The starting design is a 69-residue helical minibinder that lays its second and third helices against a STAS domain-containing protein from Streptomycetaceae. All the structures here are computed, and every verdict on binding comes from a prediction of the interface rather than a measurement.

Target sequence: MATTVTLDGELDLLTTARTTGLLAAAALTTSDIVVDLRSVTFMDATGLGPLVRTACQMGRRGGRVTLVVTDPWLERVLRLARLTDLFTVVRQCGDADTYCPRHA

Starting design: SKYEEFMKMIERIRKQVEELASKMSEKEVRRMFFALDIFELLGEQGPSDEDIEEAMRFLEEIEEMLKNQ

A model of the two together, with the target as the first chain:
Amino acid sequence: MATTVTLDGELDLLTTARTTGLLAAAALTTSDIVVDLRSVTFMDATGLGPLVRTACQMGRRGGRVTLVVTDPWLERVLRLARLTDLFTVVRQCGDADTYCPRHA
Amino acid sequence: SKYEEFMKMIERIRKQVEELASKMSEKEVRRMFFALDIFELLGEQGPSDEDIEEAMRFLEEIEEMLKNQ
């Protein structure tokens, strides 16, 4: 069973500690983490740091980090930078998307 | 080299975004800098020429968008 972490707002240097804490808490209970980025309004390269570190940690445990991304710009940048080799990227929550809300 | 061409292209586009920033929304500017920063990191990791060429095609799209500002 995967644990979902929902992030919102800006992912940058100022929010790195909060993002790290949320991911660390999830990592205590699972090796499969879903990070929902659909409500993130801005991200810089520093904001990716906690996600990359957690993906490496989960990979060492035989798990993975899945990113939920609906922003075509973000998806394309991640793919072209080959970060989709590190993360699984999906447009809907979880592998079974039956319960992914479409009301926002 | 492809690497050198790629890094020069990133720098060229960064300067264009800086010059055009007053005509762009903050969201657009931040999205452009995000992409440029991430692609600079890609270059530092020793990507294949094929990876570079694909990223460069995207950078060409960015340049066209900036011309239409």
């Amino acid at each position: 069973m995967a644990t979902t972490v929902t992030l919102d707002g800006e992912l940058d240097l100022l929010t790195t500690a909060r993002t790290t804490g949320l991911l660390a808490a999830a990592a205590l209970t699972t090796s499969d983490i879903v990070v929902d980025l659909r409500s993130v309004t801005f991200m810089d390269a520093t904001g990716l740091g906690p996600l990359v570190r957690t993906a490496c940690q989960m990979g060492r445990r035989g798990g993975r980090v899945t990113l939920v991304v609906t922003d075509p710009w973000l998806e394309r940048v991640l793919r072209l930078a080959r970060l989709t080799d590190l993360f699984t990227v999906v447009r809907q929550c979880g592998d079974a998307d039956t319960y992914c809300p479409r009301h926002a | 080299s492809k690497y050198e061409e790629f890094m020069k292209m990133i720098e060229r586009i960064r300067k264009q975004v800086e010059e055009l920033a007053s005509k762009m929304s903050e969201k657009e500017v931040r999205r452009m800098f995000f992409a440029l920063d991430i692609f600079e990191l890609l270059g530092e990791q020793g990507p294949s020429d094929e990876d570079i060429e694909e990223a460069m095609r995207f950078l060409e799209e960015i340049e066209e968008m900036l011309k239409n500002q």

From helix 2, the binder's Phe34, Ile38, Phe39 and Leu42 cover a mostly hydrophobic stretch of the target that includes Met43, Ala45, Leu48, Leu74, Val77, Leu80 and Ala81. On helix 3, Phe58 lies across the target's Trp73, Arg76, Val77 and Leu80. The binder's Arg31, Met32, Ala35, Ile62 and Met65 also gather around Trp73. Salt bridges line the edge: binder Arg30 and Arg31 pair with target Glu10 and Asp71, while binder Asp51, Glu54 and Glu61 meet target Arg76, Arg79 and Arg82.

Each variant carries one or more swaps in the binder and is compared with the parent sequence, meaning the best design up to that point.

With Met32Glu, predicted affinity is much lower. The methionine rests against the target's Trp73, whereas the glutamate finds no lasting partner. The binder also loses Met65's contact with that ring and Arg31's hydrogen bond to its backbone. A charge beside the tryptophan probably unsettles the surrounding cluster.

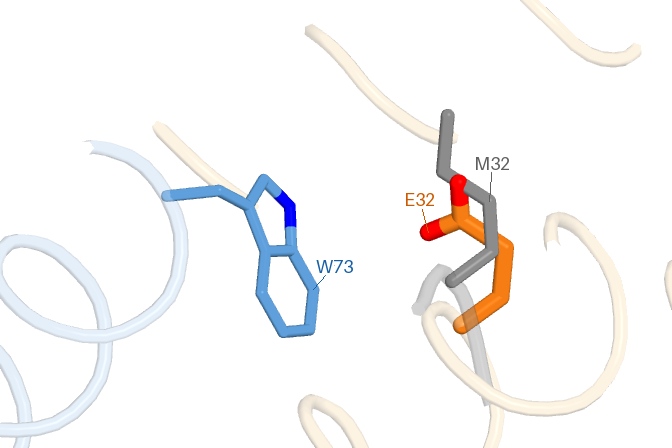
Met32Glu beside target Trp73, with the old side chain in gray, the new one in orange and target residues in blue. Dashes in these pictures mark polar contacts in a single prediction; some don't hold up in repeat predictions, and the text doesn't count them.

Lys27Tyr + Phe34Trp + Phe39Ile comes out far behind in the prediction. Position 27 stays off the target. The bulkier Trp34 reaches the target's Phe42 and Trp73 but gives up Asp44, Leu48 and Val77, and Ile39 trades Ala81 for Val77. Both replacements are hydrophobic, so shape may be the problem, though the swaps can't be judged separately.

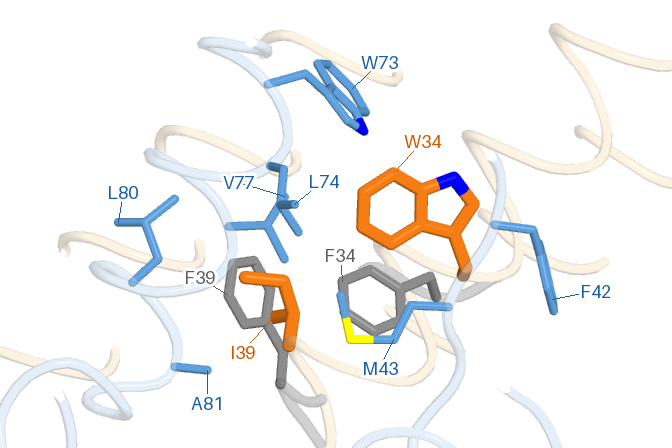
Phe34Trp and Phe39Ile with target Phe42, Met43, Trp73, Leu74, Val77, Leu80 and Ala81.

Glu28Met is a better predicted binder and becomes the parent sequence. Neither residue at this helix 2 position holds on to the target, and the binder's Met32 even slips away from target Trp73. The contacts don't explain the gain.

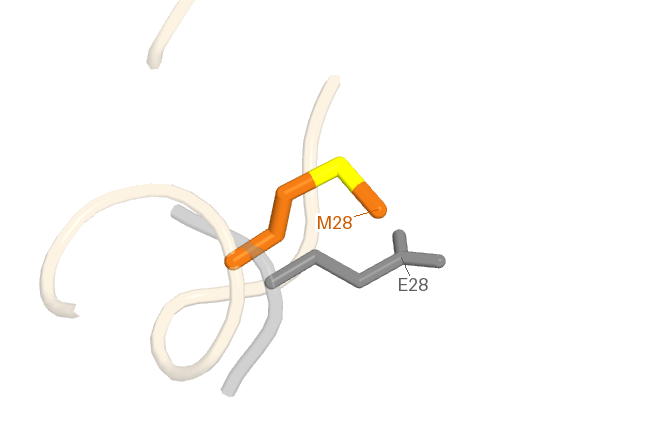
Glu28Met, with no target residue close enough to be drawn.

Lys67Arg is predicted to be neutral and is not carried forward. It exchanges one positive side chain for another near the end of helix 3, where neither engages the target.

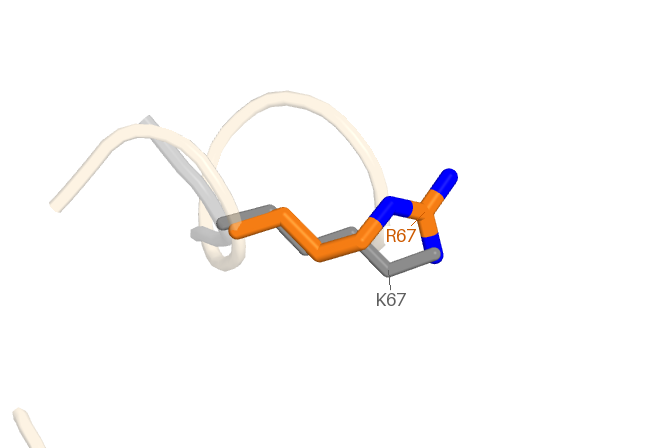
Lys67Arg, with no target residue near enough to show.

For Lys27Asp + Arg31Lys + Leu42Arg, predicted affinity falls sharply. In the current parent, Lys27 leans on the target's Phe42, a contact that aspartate loses. Lys31 keeps the arginine's interactions. Arg42 still touches target Ala81, hydrogen bonds to its backbone and reaches Leu83, but it also brings a positive charge near target Arg82. That charge and the change at 27 are both plausible causes.

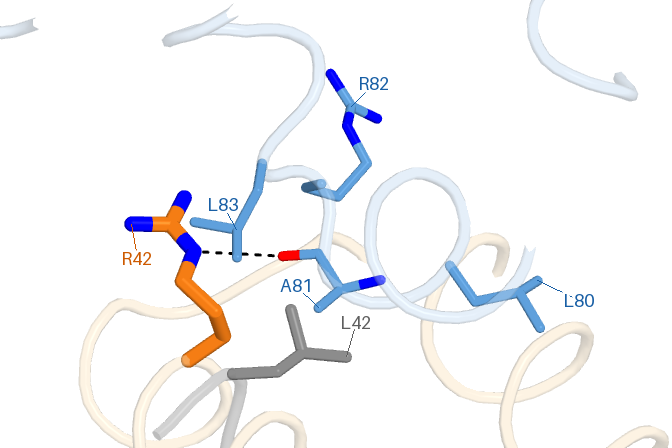
Leu42Arg with target Leu80, Ala81, Arg82 and Leu83.

Arg31Leu + Met32Tyr + Phe58Gln is a much poorer predicted binder, and the model cannot place it reliably on the target. Leucine cannot form Arg31's salt bridge to target Asp71, tyrosine adds bulk near target Trp73, and glutamine puts a polar group where Phe58 covers Val77 and Leu80. Any of these could contribute.

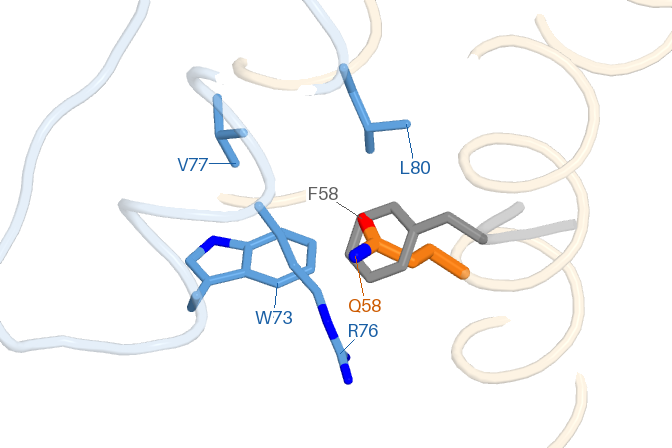
Phe58Gln with target Trp73, Arg76, Val77 and Leu80.

Ile38Val + Leu42Phe + Glu54Asn comes out ahead in the prediction, and all three swaps join Glu28Met in the parent sequence. The smaller Val38 keeps the target's Val77 but lets go of Ala45 and Leu48, while the binder's Phe34 picks up Leu48 and Met32 returns to Trp73. The new Phe42 touches both Ala81 and Arg82 of the target, and an aromatic face is a good partner for arginine. Asn54 gives up the salt bridge to target Arg79 and only grazes Leu80. Better packing may outweigh that loss, but no swap can be credited individually.

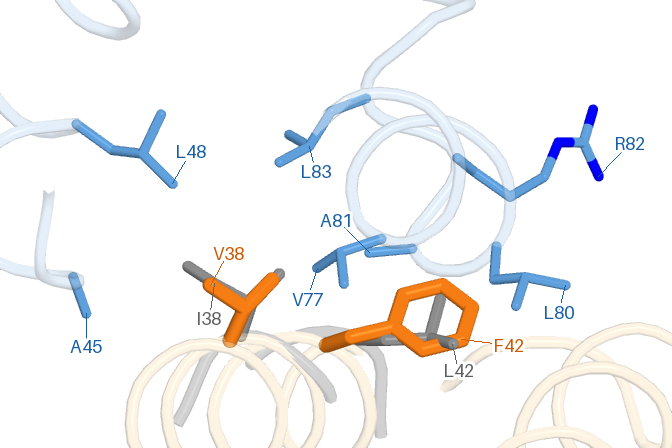
Ile38Val and Leu42Phe with target Ala45, Leu48, Val77, Leu80, Ala81, Arg82 and Leu83.

Val38Gly is predicted to be strongly deleterious, leaving no dependable binding mode. Glycine removes the side chain that meets the target's Val77 and also favors helices poorly. The position accepts isoleucine or valine, but having no side chain probably leaves a hole and loosens helix 2.

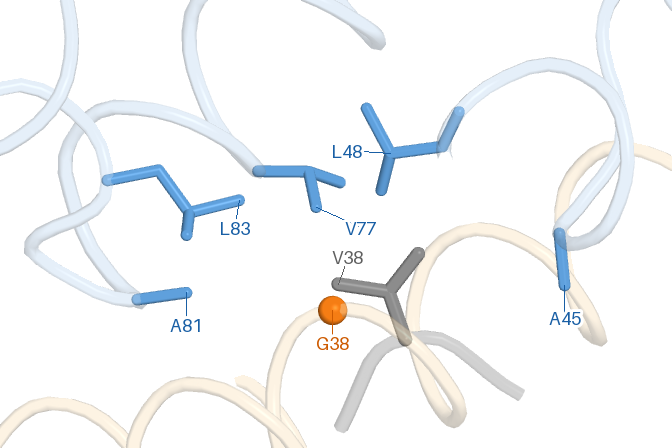
Val38Gly with target Ala45, Leu48, Val77, Ala81 and Leu83.

Ala35Val lowers predicted affinity. Valine touches the target's Trp73 just as alanine does, but the binder loses Arg31's hydrogen bond to the Trp73 backbone and Phe39's contact with Val77. The space looks tight enough that a branched side chain pushes its neighbors out of position.

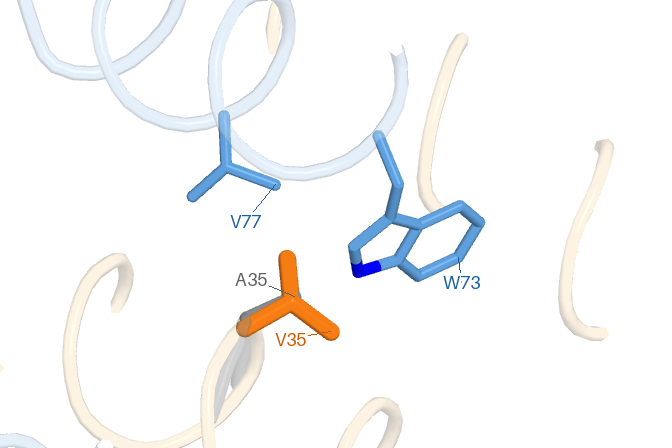
Ala35Val with target Trp73 and Val77.

Phe39Ile + Phe42Tyr + Phe58Tyr finishes well behind the parent in the prediction, with its placement on the target uncertain. In the parent, these phenylalanines together cover the target from Trp73 to Arg82. The variant replaces one ring with a branched chain and adds hydroxyls to the others, which may be hard to accommodate on a largely nonpolar surface.

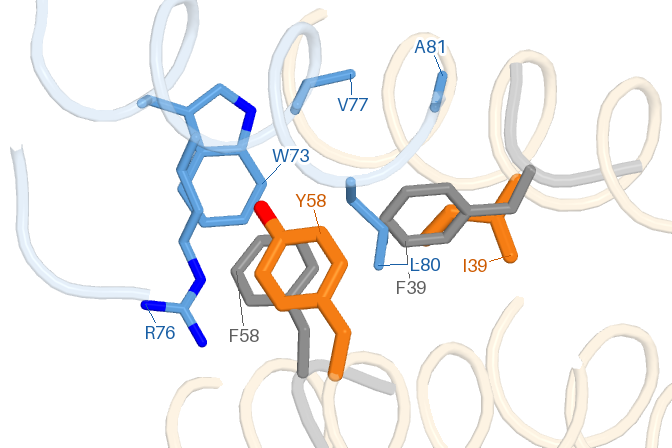
Phe58Tyr and Phe39Ile with target Trp73, Arg76, Val77, Leu80 and Ala81.

Phe39Ser makes a far poorer predicted binder. The phenylalanine spans the target's Val77, Leu80 and Ala81, whereas serine only brushes Leu80, and the binder's Phe34 loses target Leu48 as well. As a lone swap, this is good evidence that a small polar residue cannot cover the patch.

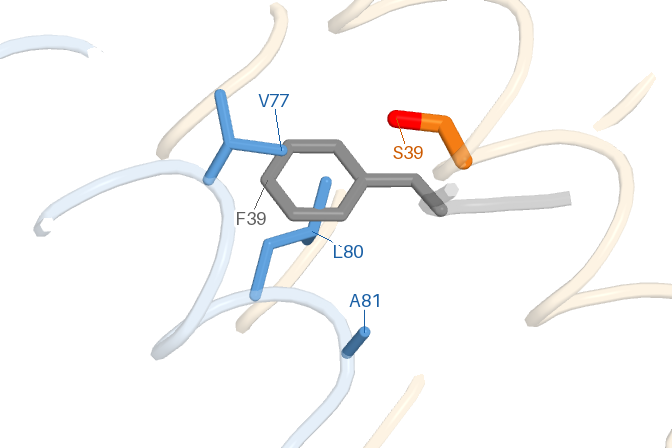
Phe39Ser with target Val77, Leu80 and Ala81.

With Asp51Glu + Phe58Tyr + Glu61Tyr, predicted affinity is far lower. Glu51 preserves the salt bridge to target Arg82, but Tyr61 loses the one to Arg76 and finds nothing in its place. Tyr58 keeps the target's Trp73, Arg76 and Leu80 while missing Val77, which the binder's Phe34 also loses. Arg31's hydrogen bond to target Trp73 goes too. The tyrosines seem likelier causes than the conservative change at 51.

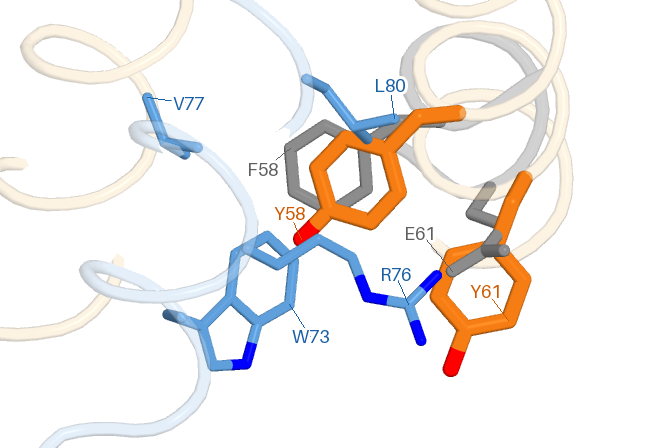
Phe58Tyr and Glu61Tyr with target Trp73, Arg76, Val77 and Leu80.

Phe58Val is predicted to be highly deleterious, and no convincing bound arrangement emerges. Valine is hydrophobic but presumably too short to stretch from the target's Trp73 to Leu80 as the ring does. This swap isolates position 58 and suggests that its size and shape matter.

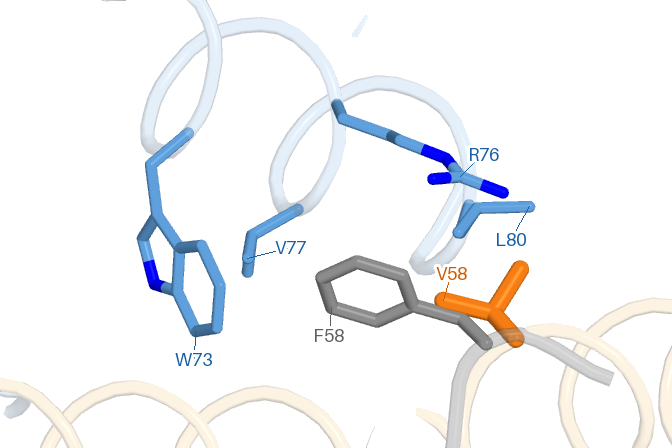
Phe58Val, with the variant laid onto the earlier design's pose, beside target Trp73, Arg76, Val77 and Leu80.

Glu18Arg + Leu20Ala + Arg31Lys comes out about level in the prediction, so the parent stays. Positions 18 and 20 are on helix 1, away from the interface. Lys31 reproduces the salt bridge to target Asp71, the hydrogen bond to the Trp73 backbone and the contact with Trp73 itself. Either long, positive side chain seems able to do this job.

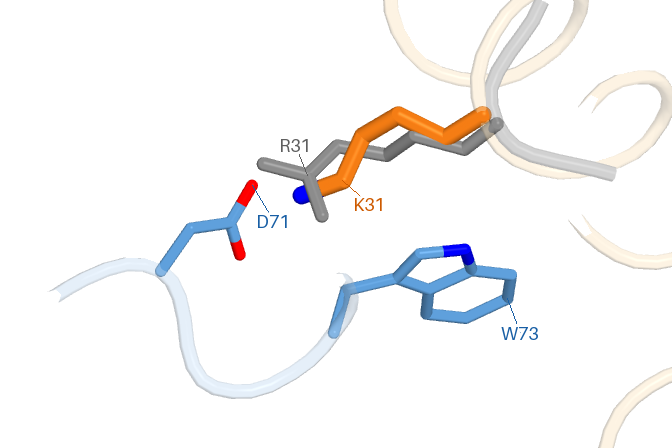
Arg31Lys with target Asp71 and Trp73.

Phe6Leu + Arg31Lys + Phe42Arg is a much weaker predicted binder. Position 6 does not meet the target, although it could affect the binder's fold. Lys31 holds Trp73 but this time misses the target's Asp71. Arg42 hydrogen bonds to the backbone of target Ala81 and loses the ring's contact with Arg82, while the binder's Phe39 and Met65 lose Val77 and Trp73, respectively. Since Lys31 is tolerated in the previous variant and Arg42 appears in an earlier large drop, repulsion from target Arg82 is a reasonable suspect.

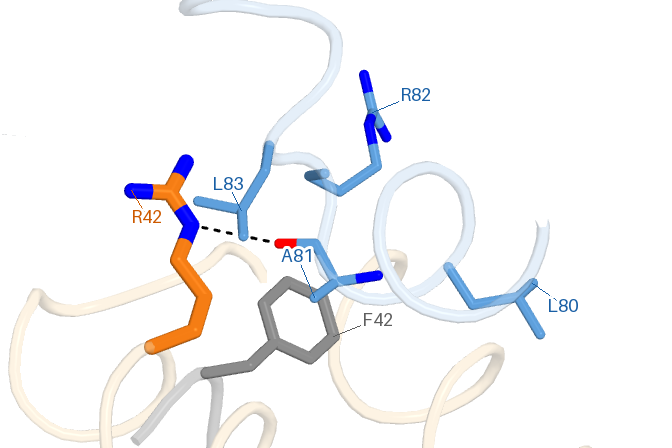
Phe42Arg with target Leu80, Ala81, Arg82 and Leu83.

Arg31Glu + Phe34Met + Phe39Gly falls far behind in the prediction and has no trustworthy docked structure. Glutamate puts a negative charge where the parent pairs with target Asp71. Methionine replaces the ring that sits among the target's Met43, Asp44, Ala45, Leu48, Leu74 and Val77. Glycine strips position 39, which might be enough by itself given the result with serine.

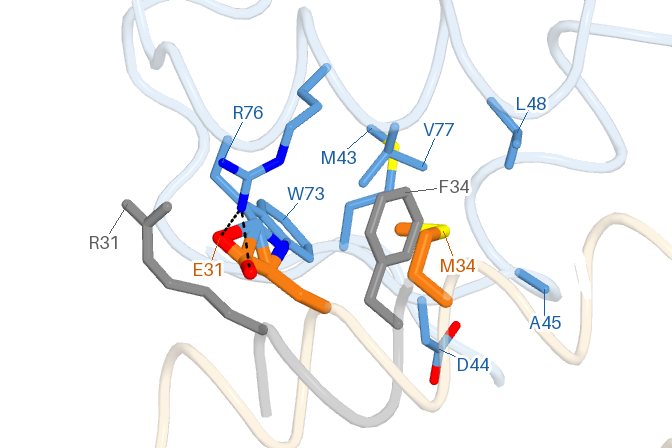
Phe34Met and Arg31Glu with target Met43, Asp44, Ala45, Leu48, Trp73, Arg76 and Val77.

Leu36Ala cuts predicted affinity sharply, and the model no longer settles on a position for the binder. Leu36 makes no lasting contact with the target, so the interface offers no direct explanation. It may instead support the binder's own core and hold helix 2 in place.

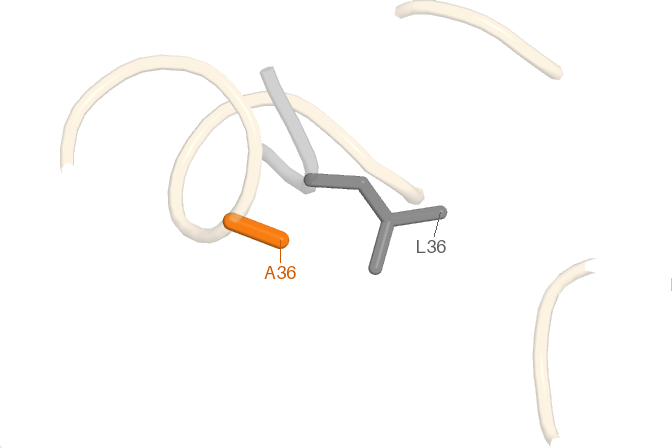
Leu36Ala, with the variant laid onto the earlier design's pose and no target residue close enough to be drawn.

Phe39Met is predicted to be deleterious. Methionine keeps the target's Leu80 and Ala81 but no longer reaches Val77. The penalty is smaller than with serine, which suggests that a long hydrophobic chain recovers part of what the ring provides.

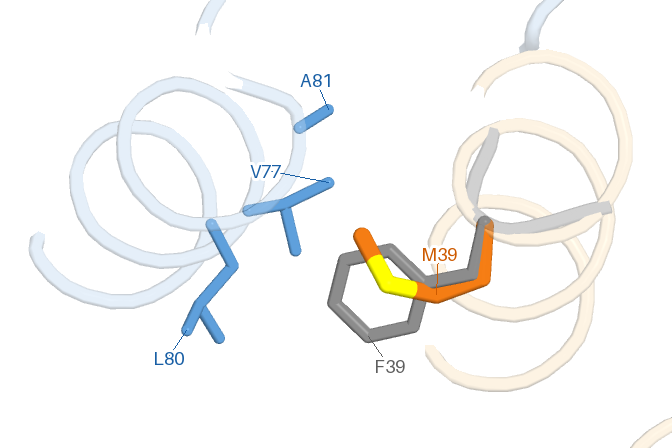
Phe39Met with target Val77, Leu80 and Ala81.

For Phe34Ser + Ala35Leu + Phe42Leu, predicted affinity is much lower and the bound geometry is unresolved. Serine removes the ring that spreads across the target from Met43 to Val77, and leucine adds bulk beside target Trp73, where even valine is unfavorable. Leu42 is simply the starting residue restored, so the other two swaps are the likelier causes.

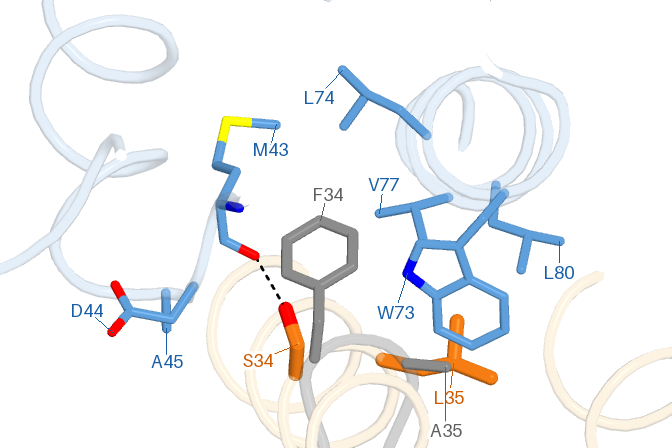
Phe34Ser and Ala35Leu with target Met43, Asp44, Ala45, Trp73, Leu74, Val77 and Leu80.

The best design overall is Glu28Met + Ile38Val + Leu42Phe + Glu54Asn. It is a better predicted binder than the starting design, and its interface is modelled with confidence.

Final design: SKYEEFMKMIERIRKQVEELASKMSEKMVRRMFFALDVFELFGEQGPSDEDIENAMRFLEEIEEMLKNQ

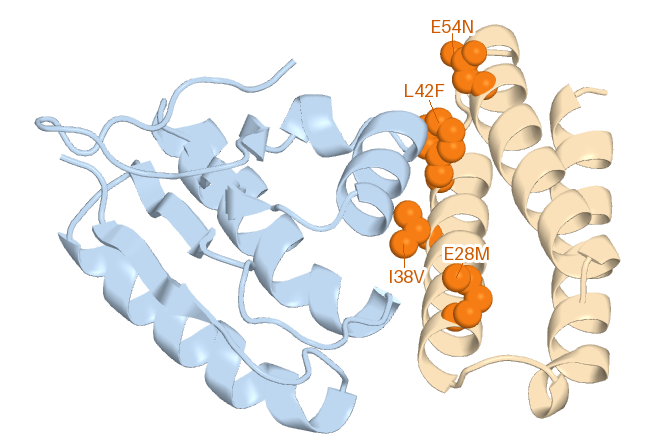
The whole final complex, with the target in pale blue, the binder in pale orange and the side chains that differ from the start as orange spheres.

For this target, the predictions favor close hydrophobic coverage of Trp73, Val77, Leu80 and Ala81, extending toward Met43 and Leu48. Phenylalanines at binder positions 34, 39 and 58 carry most of it. Single swaps support the rings at 39 and 58, while the case for 34 rests on its broad contacts and on combined swaps. Around them, the predictions favor a small alanine at 35, a branched hydrophobic residue at 38, methionine over glutamate at 32, and phenylalanine at 42 alongside Val38 and Asn54.

At the rim, the favored designs match the target's charges, with arginine or lysine at binder position 31 for Asp71, Arg30 for Glu10, and acidic residues at 51 and 61 for Arg82 and Arg76. These pairs are not tested singly, and the bridge to target Arg79 appears dispensable. Away from the interface, Met28 and Leu36 in the binder are both worth keeping.

The predictions argue against shrinking the central rings, putting glycine at 38, crowding position 35 or placing an acid at 32 beside the target's Trp73. With less certainty, since they appear only in combinations, they also disfavor tyrosine at 58 and arginine at 42, next to the target's Arg82.